The starting design was an 88-residue minibinder that laid two helices against its target, a peptidase A2 domain-containing protein from the TACK group. All structures and binding outcomes described here were computed predictions, not measurements.

Target sequence: MGHVFVSIRFRGRDEFVMERVLVDTGASFTVMPLELAKEHFIETPFEVEVRLGDGRTVRAKVFIAEAEIEGRRGPIRILAFSGAMPVIGVDTLETLGLRVDPVTGRIEKTEYYMLFVTATAQSLS

Starting binder sequence: SEIEKYYKKRKDKIVKKHVKDFMDLFADQDRRNAEAKRNAKSRKDLARRVRRIAEYIEKKFDKLLARFRKELDKVDRAEEKAKKAAGL

The predicted pose of the binder on its target:
Amino acid sequence: MGHVFVSIRFRGRDEFVMERVLVDTGASFTVMPLELAKEHFIETPFEVEVRLGDGRTVRAKVFIAEAEIEGRRGPIRILAFSGAMPVIGVDTLETLGLRVDPVTGRIEKTEYYMLFVTATAQSLS
Amino acid sequence: SEIEKYYKKRKDKIVKKHVKDFMDLFADQDRRNAEAKRNAKSRKDLARRVRRIAEYIEKKFDKLLARFRKELDKVDRAEEKAKKAAGL
């Protein structure tokens, strides 16, 4: 199975649905274009550095929203910068208790796993 | 427009006002999850505790979001009224 896509609903400044967002299990965090995030999500005063696949480093702004995928919902952090391609990161899947089934390429519900939601403090330091 | 710029500024103030509450909720979740990790008696017990924490946090987030959106809605209604009065 090649690429995995999901439908995701965000609740922040308003409600925003994306129908086909790439799930990137190599990405620690969910990433969105900056202008989309500013319009729909809750902006925090925090920034983090993000290393892109081409080796460049950019400063991403940190946003908050509730995400819902496959009926599982919860608050997540979103990294945003200009020109970003939308991707769903591992932190979002784990926060929602979801995983990618490697055989079918589909999203499955699983037991909630404890990846600490301390990444905000560490990534902001 | 001048009206849109004014009301955007007001909405940005509301976002700034509420950010701490949202960030405190993430910190609360972290603290509760760390406690669950220390106290759980099995992987099954840990999963149950973490699920309950997630449900609690979800409810708290819903309340914060509702209050936040209610304030934004008031500004949106005021903007709509101002646009109408200006013939927009």

From the first helix, binder Val19, Phe22, Met23 and Phe26 covered a largely nonpolar target surface that included Ile42, Phe46, Ile64 and Pro75. The second helix added Ile57 and Phe61 to this patch, while its Glu58 and Asp62 formed salt bridges with target Arg73, and Asp62 also with target Arg11.

## Step 1: Phe61 to Met and Arg69 to Ser

Changing Phe61 to Met and Arg69 to Ser strengthened predicted binding, and the variant became the baseline. Met61 kept the ring's contacts with target Glu66 and Pro75 but not Ile64, while Ser69 gave up hydrogen bonds to the backbone of target Gly12 and Asp14. Flexible methionine may have fitted the strands better, although neither edit was tested alone.

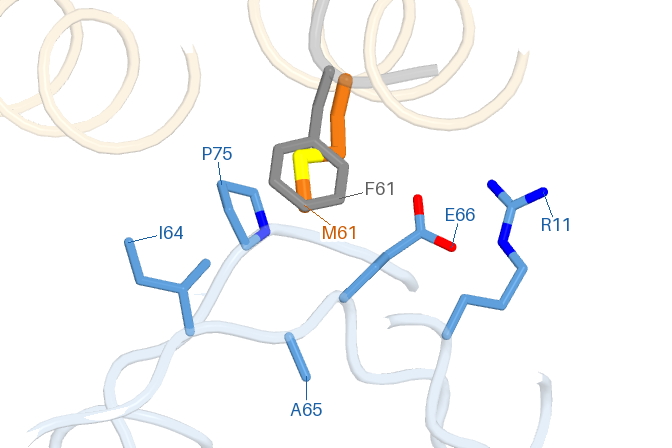
Phe61 to Met, with the old side chain in gray, the new in orange, and target residues including Ile64, Glu66 and Pro75 in blue. Each close-up shows one of several predicted models, with close polar atoms joined by dashes; the text counts only contacts that most of the models share.

## Step 2: Arg43 to Lys and Ala47 to Glu

The pair Arg43 to Lys and Ala47 to Glu was inferior by the score and was dropped. Both new side chains touched target Tyr112, but Glu47 replaced alanine's packing against target Glu111 and Tyr113 with a negative charge near Glu111. Binder Val50 and Ala54 also lost Tyr112. The cost could not be assigned to either edit.

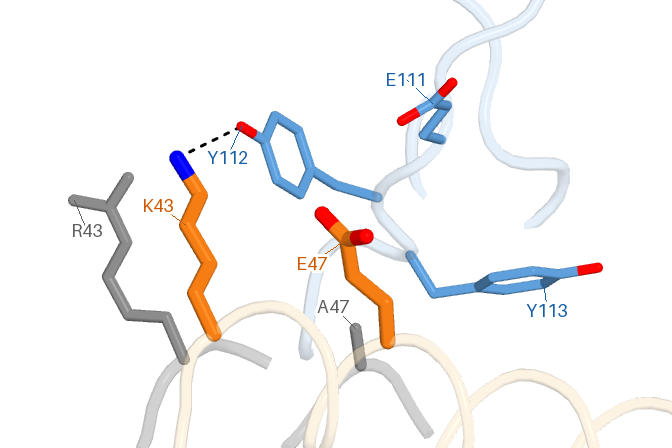
Arg43 to Lys and Ala47 to Glu beside target Glu111, Tyr112 and Tyr113.

## Step 3: Ile57 to Phe

Ile57 to Phe was predicted to destabilize the complex greatly and was rejected. Isoleucine had rested against target Pro75, whereas phenylalanine found no lasting partner, and binder Asp30 lost its salt bridge to target Arg77. The ring was probably too bulky for this site.

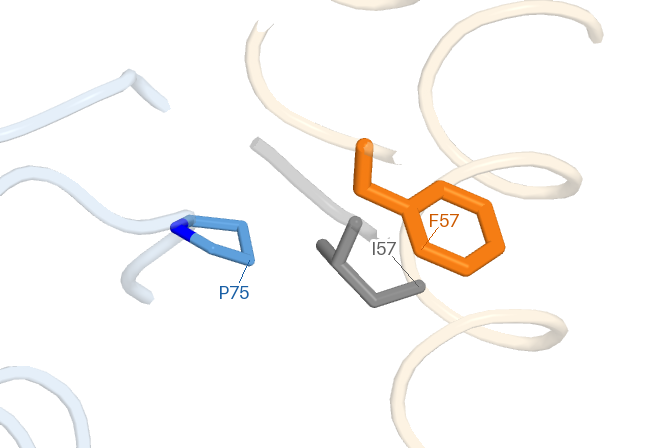
Ile57 to Phe near target Pro75.

## Step 4: Phe26 to Asp

With Phe26 to Asp, predicted binding was far weaker, so the baseline stood. The ring had spanned target Ile64, Pro75, Ile76 and Arg77. Aspartate retained Pro75 and paired with Arg77, but left both isoleucines, and the binder shifted. A salt bridge apparently could not replace the nonpolar cover.

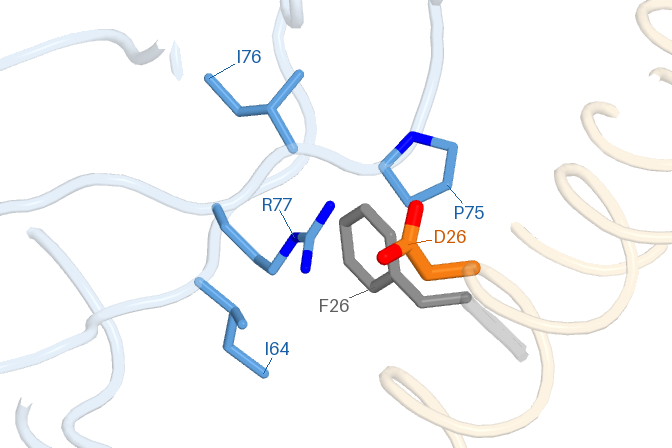
Phe26 to Asp against target Ile64, Pro75, Ile76 and Arg77.

## Step 5: Lys8 to Arg

Lys8 to Arg was predicted to be helpful and joined the baseline. Lysine had made no steady contact from the first helix, but arginine lay against target Arg13 and hydrogen-bonded to the backbone of target Lys38. Binder Val15 also gained target Ile42. These additions plausibly outweighed repulsion between the arginines.

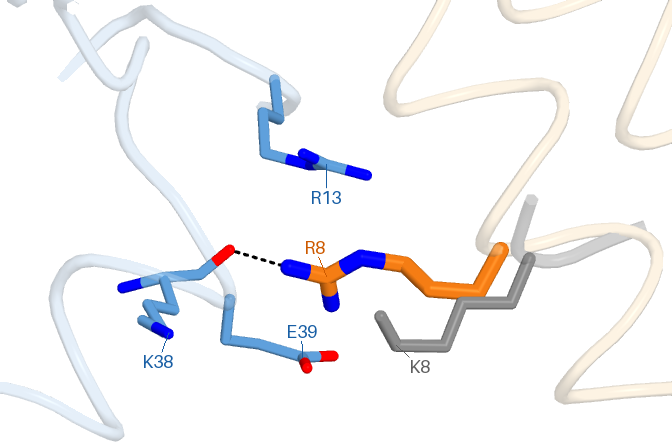
Lys8 to Arg with target Arg13, Lys38 and Glu39.

## Step 6: Phe26 to Arg

Changing Phe26 to Arg gave a design far inferior by the score, which was discarded. Arginine formed a salt bridge with target Asp91 and hydrogen bonds to target Thr95 and the Pro75 backbone. Like aspartate, however, it abandoned target Ile64 and Ile76 as the binder moved, suggesting that neither charge suited this position.

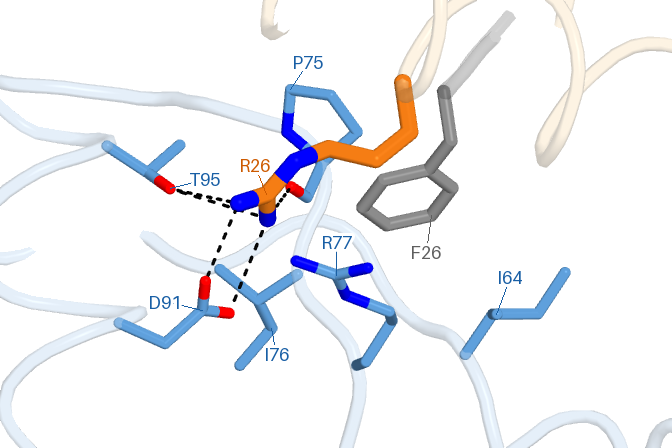
Phe26 to Arg among target Ile64, Pro75, Ile76, Arg77, Asp91 and Thr95.

## Step 7: Met61 to Tyr

Met61 to Tyr was predicted to be very harmful, and methionine stayed. Tyrosine preserved packing with target Glu66 and Pro75 and added hydrogen bonds to the backbone of target Arg11 and Glu66. Elsewhere, binder Leu65 lost Glu66 and binder Arg8 lost its bond to target Lys38. The rigid ring may have been accommodated at the expense of other contacts.

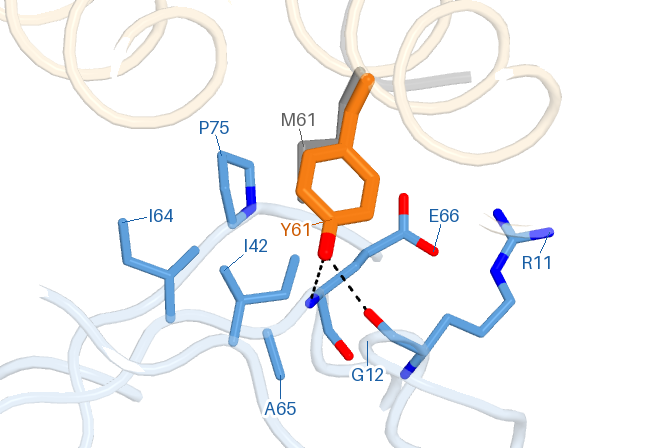
Met61 to Tyr with target residues including Arg11, Glu66 and Pro75.

## Step 8: Val50 to Trp

Val50 to Trp left predicted binding about the same and was not adopted. Valine had touched target Tyr112 and Phe116, whereas tryptophan reached target Gly97, Met114 and Leu115. This part of the second helix seemed to have room for bulk, trading one set of contacts for a comparable one.

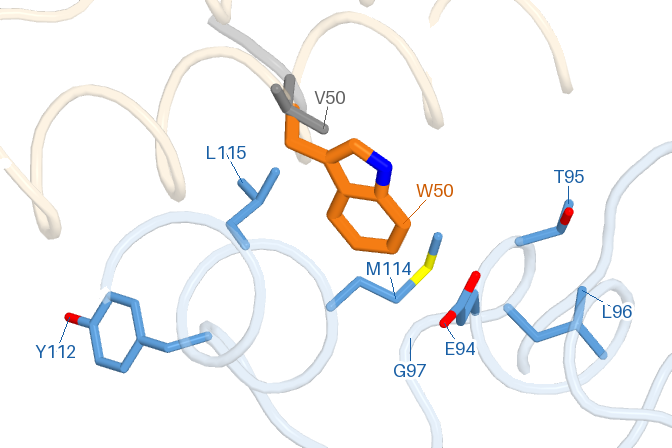
Val50 to Trp near target residues including Gly97, Tyr112, Met114 and Leu115.

## Step 9: Asp62 to Trp

Asp62 to Trp was far inferior by the score and was set aside. Aspartate had bridged Arg11 and Arg73 on the target's strands, which a large neutral ring could not do. The variant could not be placed reliably on the target, so its new contacts were unknown.

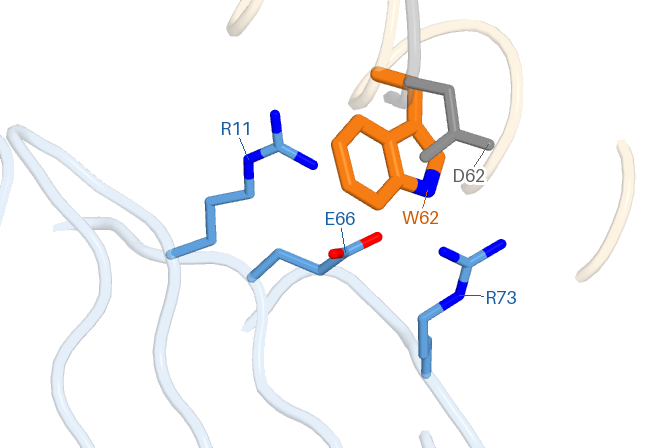
Asp62 to Trp with target Arg11, Glu66 and Arg73.

## Step 10: Leu65 to Ile

After Leu65 to Ile, predicted binding was much weaker, and leucine was retained. Isoleucine still met target Arg11 but no longer reached target Glu66. Branching nearer the backbone may have spoiled the fit, although so small a contact change hardly explained so large an effect.

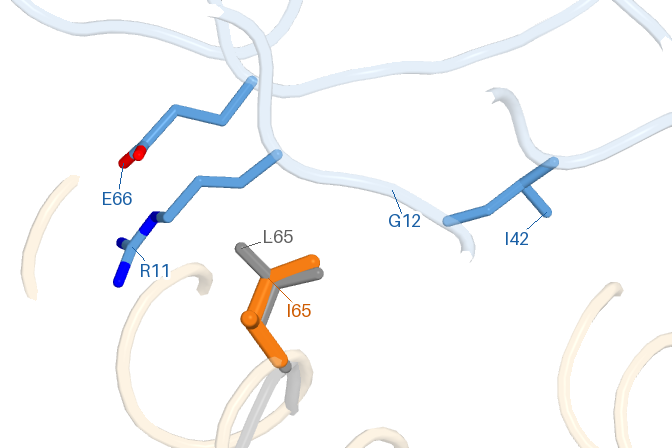
Leu65 to Ile beside target Arg11, Gly12, Ile42 and Glu66.

## Step 11: Lys11 to Arg and Glu58 to Leu

Together, Lys11 to Arg and Glu58 to Leu were predicted to destabilize the complex severely, and neither was kept. Binder residue 11 only grazed target Arg13 in either form. Leu58 remained against target Arg73 but could not form glutamate's salt bridge. That loss was a likely cause, though the edits were not separated and binder Arg8 and Val15 also lost contacts.

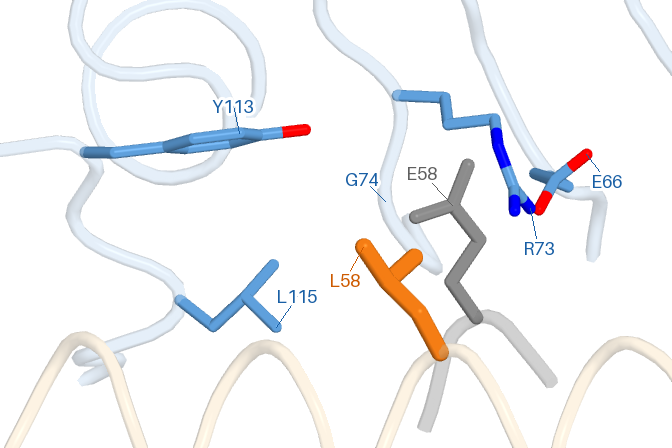
Glu58 to Leu with target residues including Glu66 and Arg73.

## Step 12: Met23 to Phe and Phe26 to Ile

Combining Met23 to Phe with Phe26 to Ile made predicted binding far weaker, leaving the baseline unchanged. Phe23 added target Ile64 and Arg77 to methionine's partners, Thr44 and Phe46, while Ile26 lost target Ile64 and Ile76 and the binder shifted. Either extra bulk at position 23 or altered shape at 26 could have been responsible.

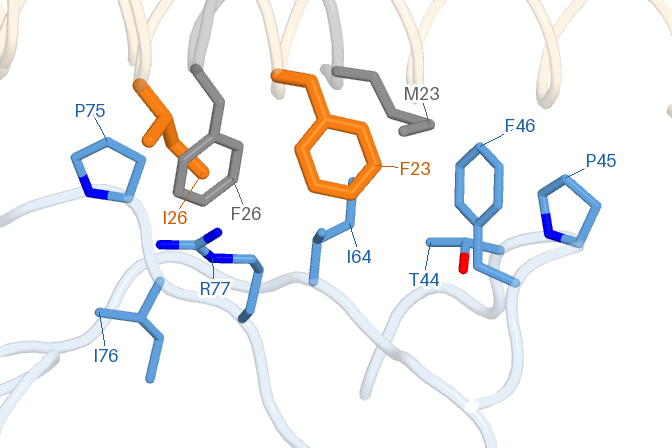
Met23 to Phe and Phe26 to Ile over target residues including Phe46, Ile64, Pro75 and Arg77.

## Step 13: Asp12 to Asn

Asp12 to Asn was predicted to be harmful and was not carried forward. Aspartate had formed a salt bridge with Arg13 in a target loop, which the similarly sized but neutral amide only brushed. Binder Arg8 and Val15 lost contacts too, so the charge probably helped to anchor this end of the first helix.

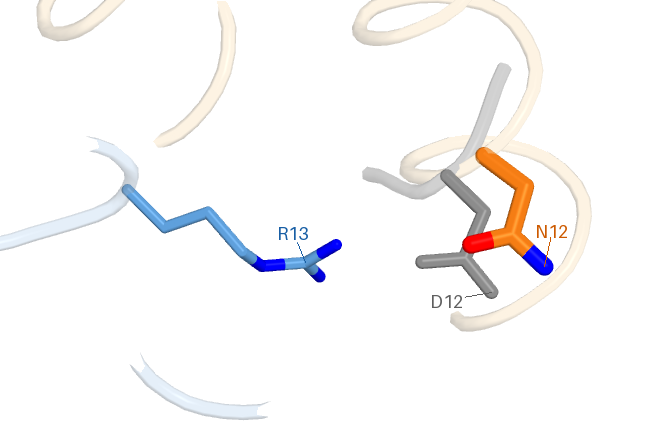
Asp12 to Asn beside target Arg13.

## Step 14: Phe26 to Leu

Phe26 to Leu was predicted to stabilize the complex and entered the baseline. Leucine preserved the packing against target Ile64, Pro75, Ile76 and Arg77. Binder Gln29 now touched Pro75 and hydrogen-bonded to its backbone, and binder Val19 reached target Ile42. A smaller side chain covering the same patch may have let the helix settle closer.

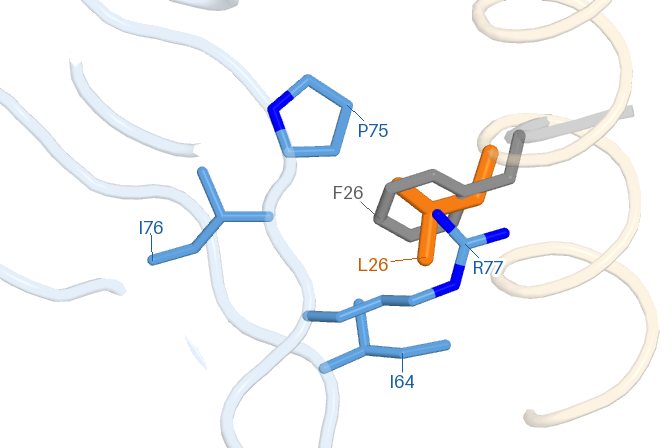
Phe26 to Leu against target Ile64, Pro75, Ile76 and Arg77.

## Step 15: Leu26 to Asp

Leu26 to Asp proved far inferior by the score, so leucine remained. No dependable arrangement of the complex emerged from which to read new contacts. As in step 4, a short, charged side chain presumably could not cover target Ile64 and Ile76.

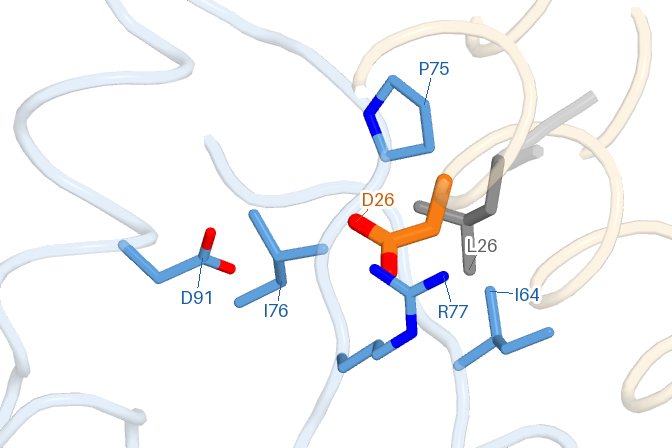
Leu26 to Asp, overlaid on the earlier design's pose, with target Ile64, Pro75, Ile76, Arg77 and Asp91.

## Step 16: Ala47 to Glu

On its own, Ala47 to Glu was predicted to be harmless, but it offered no clear gain and was not kept. Glutamate maintained alanine's contact with target Glu111 and added target Thr110 and Met114, while binder Arg51 lost its packing against target Arg72. The penalty in step 2 may therefore have involved Lys43 or the combination, although the baseline had since changed.

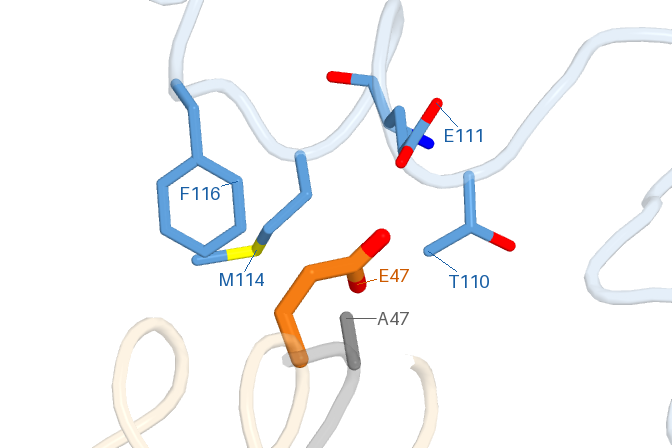
Ala47 to Glu near target Thr110, Glu111, Met114 and Phe116.

## The final design and the target's preferences

The best design came from step 14 and was far superior to the start by the score, with a confidently predicted interface. It carried Lys8 to Arg, Phe26 to Leu, Phe61 to Met and Arg69 to Ser.

Final binder sequence: SEIEKYYRKRKDKIVKKHVKDFMDLLADQDRRNAEAKRNAKSRKDLARRVRRIAEYIEKKMDKLLARFSKELDKVDRAEEKAKKAAGL

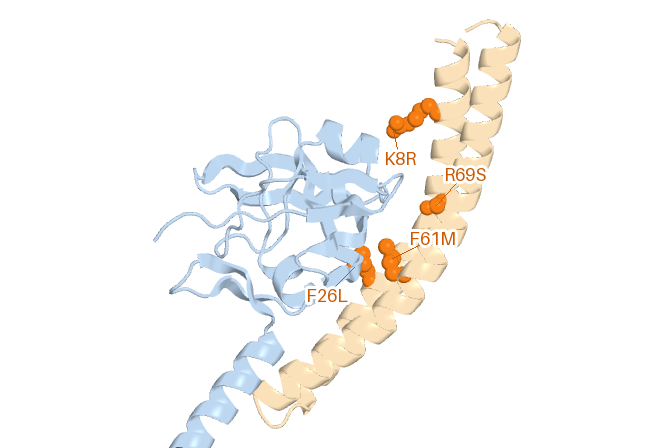
The final complex, with the target in pale blue, the binder in pale orange and side chains that differ from the start as orange spheres.

The predictions favored a closely fitted nonpolar center over target Ile64, Pro75 and Ile76, with leucine at binder position 26, isoleucine at 57 and methionine at 61, flanked by leucine at 65. Around it, they favored acidic binder residues facing target arginines: Asp12 with Arg13, Asp62 with Arg11 and Arg73, and probably Glu58 with Arg73. Arginine was preferred at binder position 8, where it reached the target backbone, while positions 47 and 50 tolerated larger side chains without benefit. The changes to avoid in the binder, by these predictions, were a charge at 26, phenylalanine at 57, tyrosine at 61, isoleucine at 65 and removal of the acidic anchors.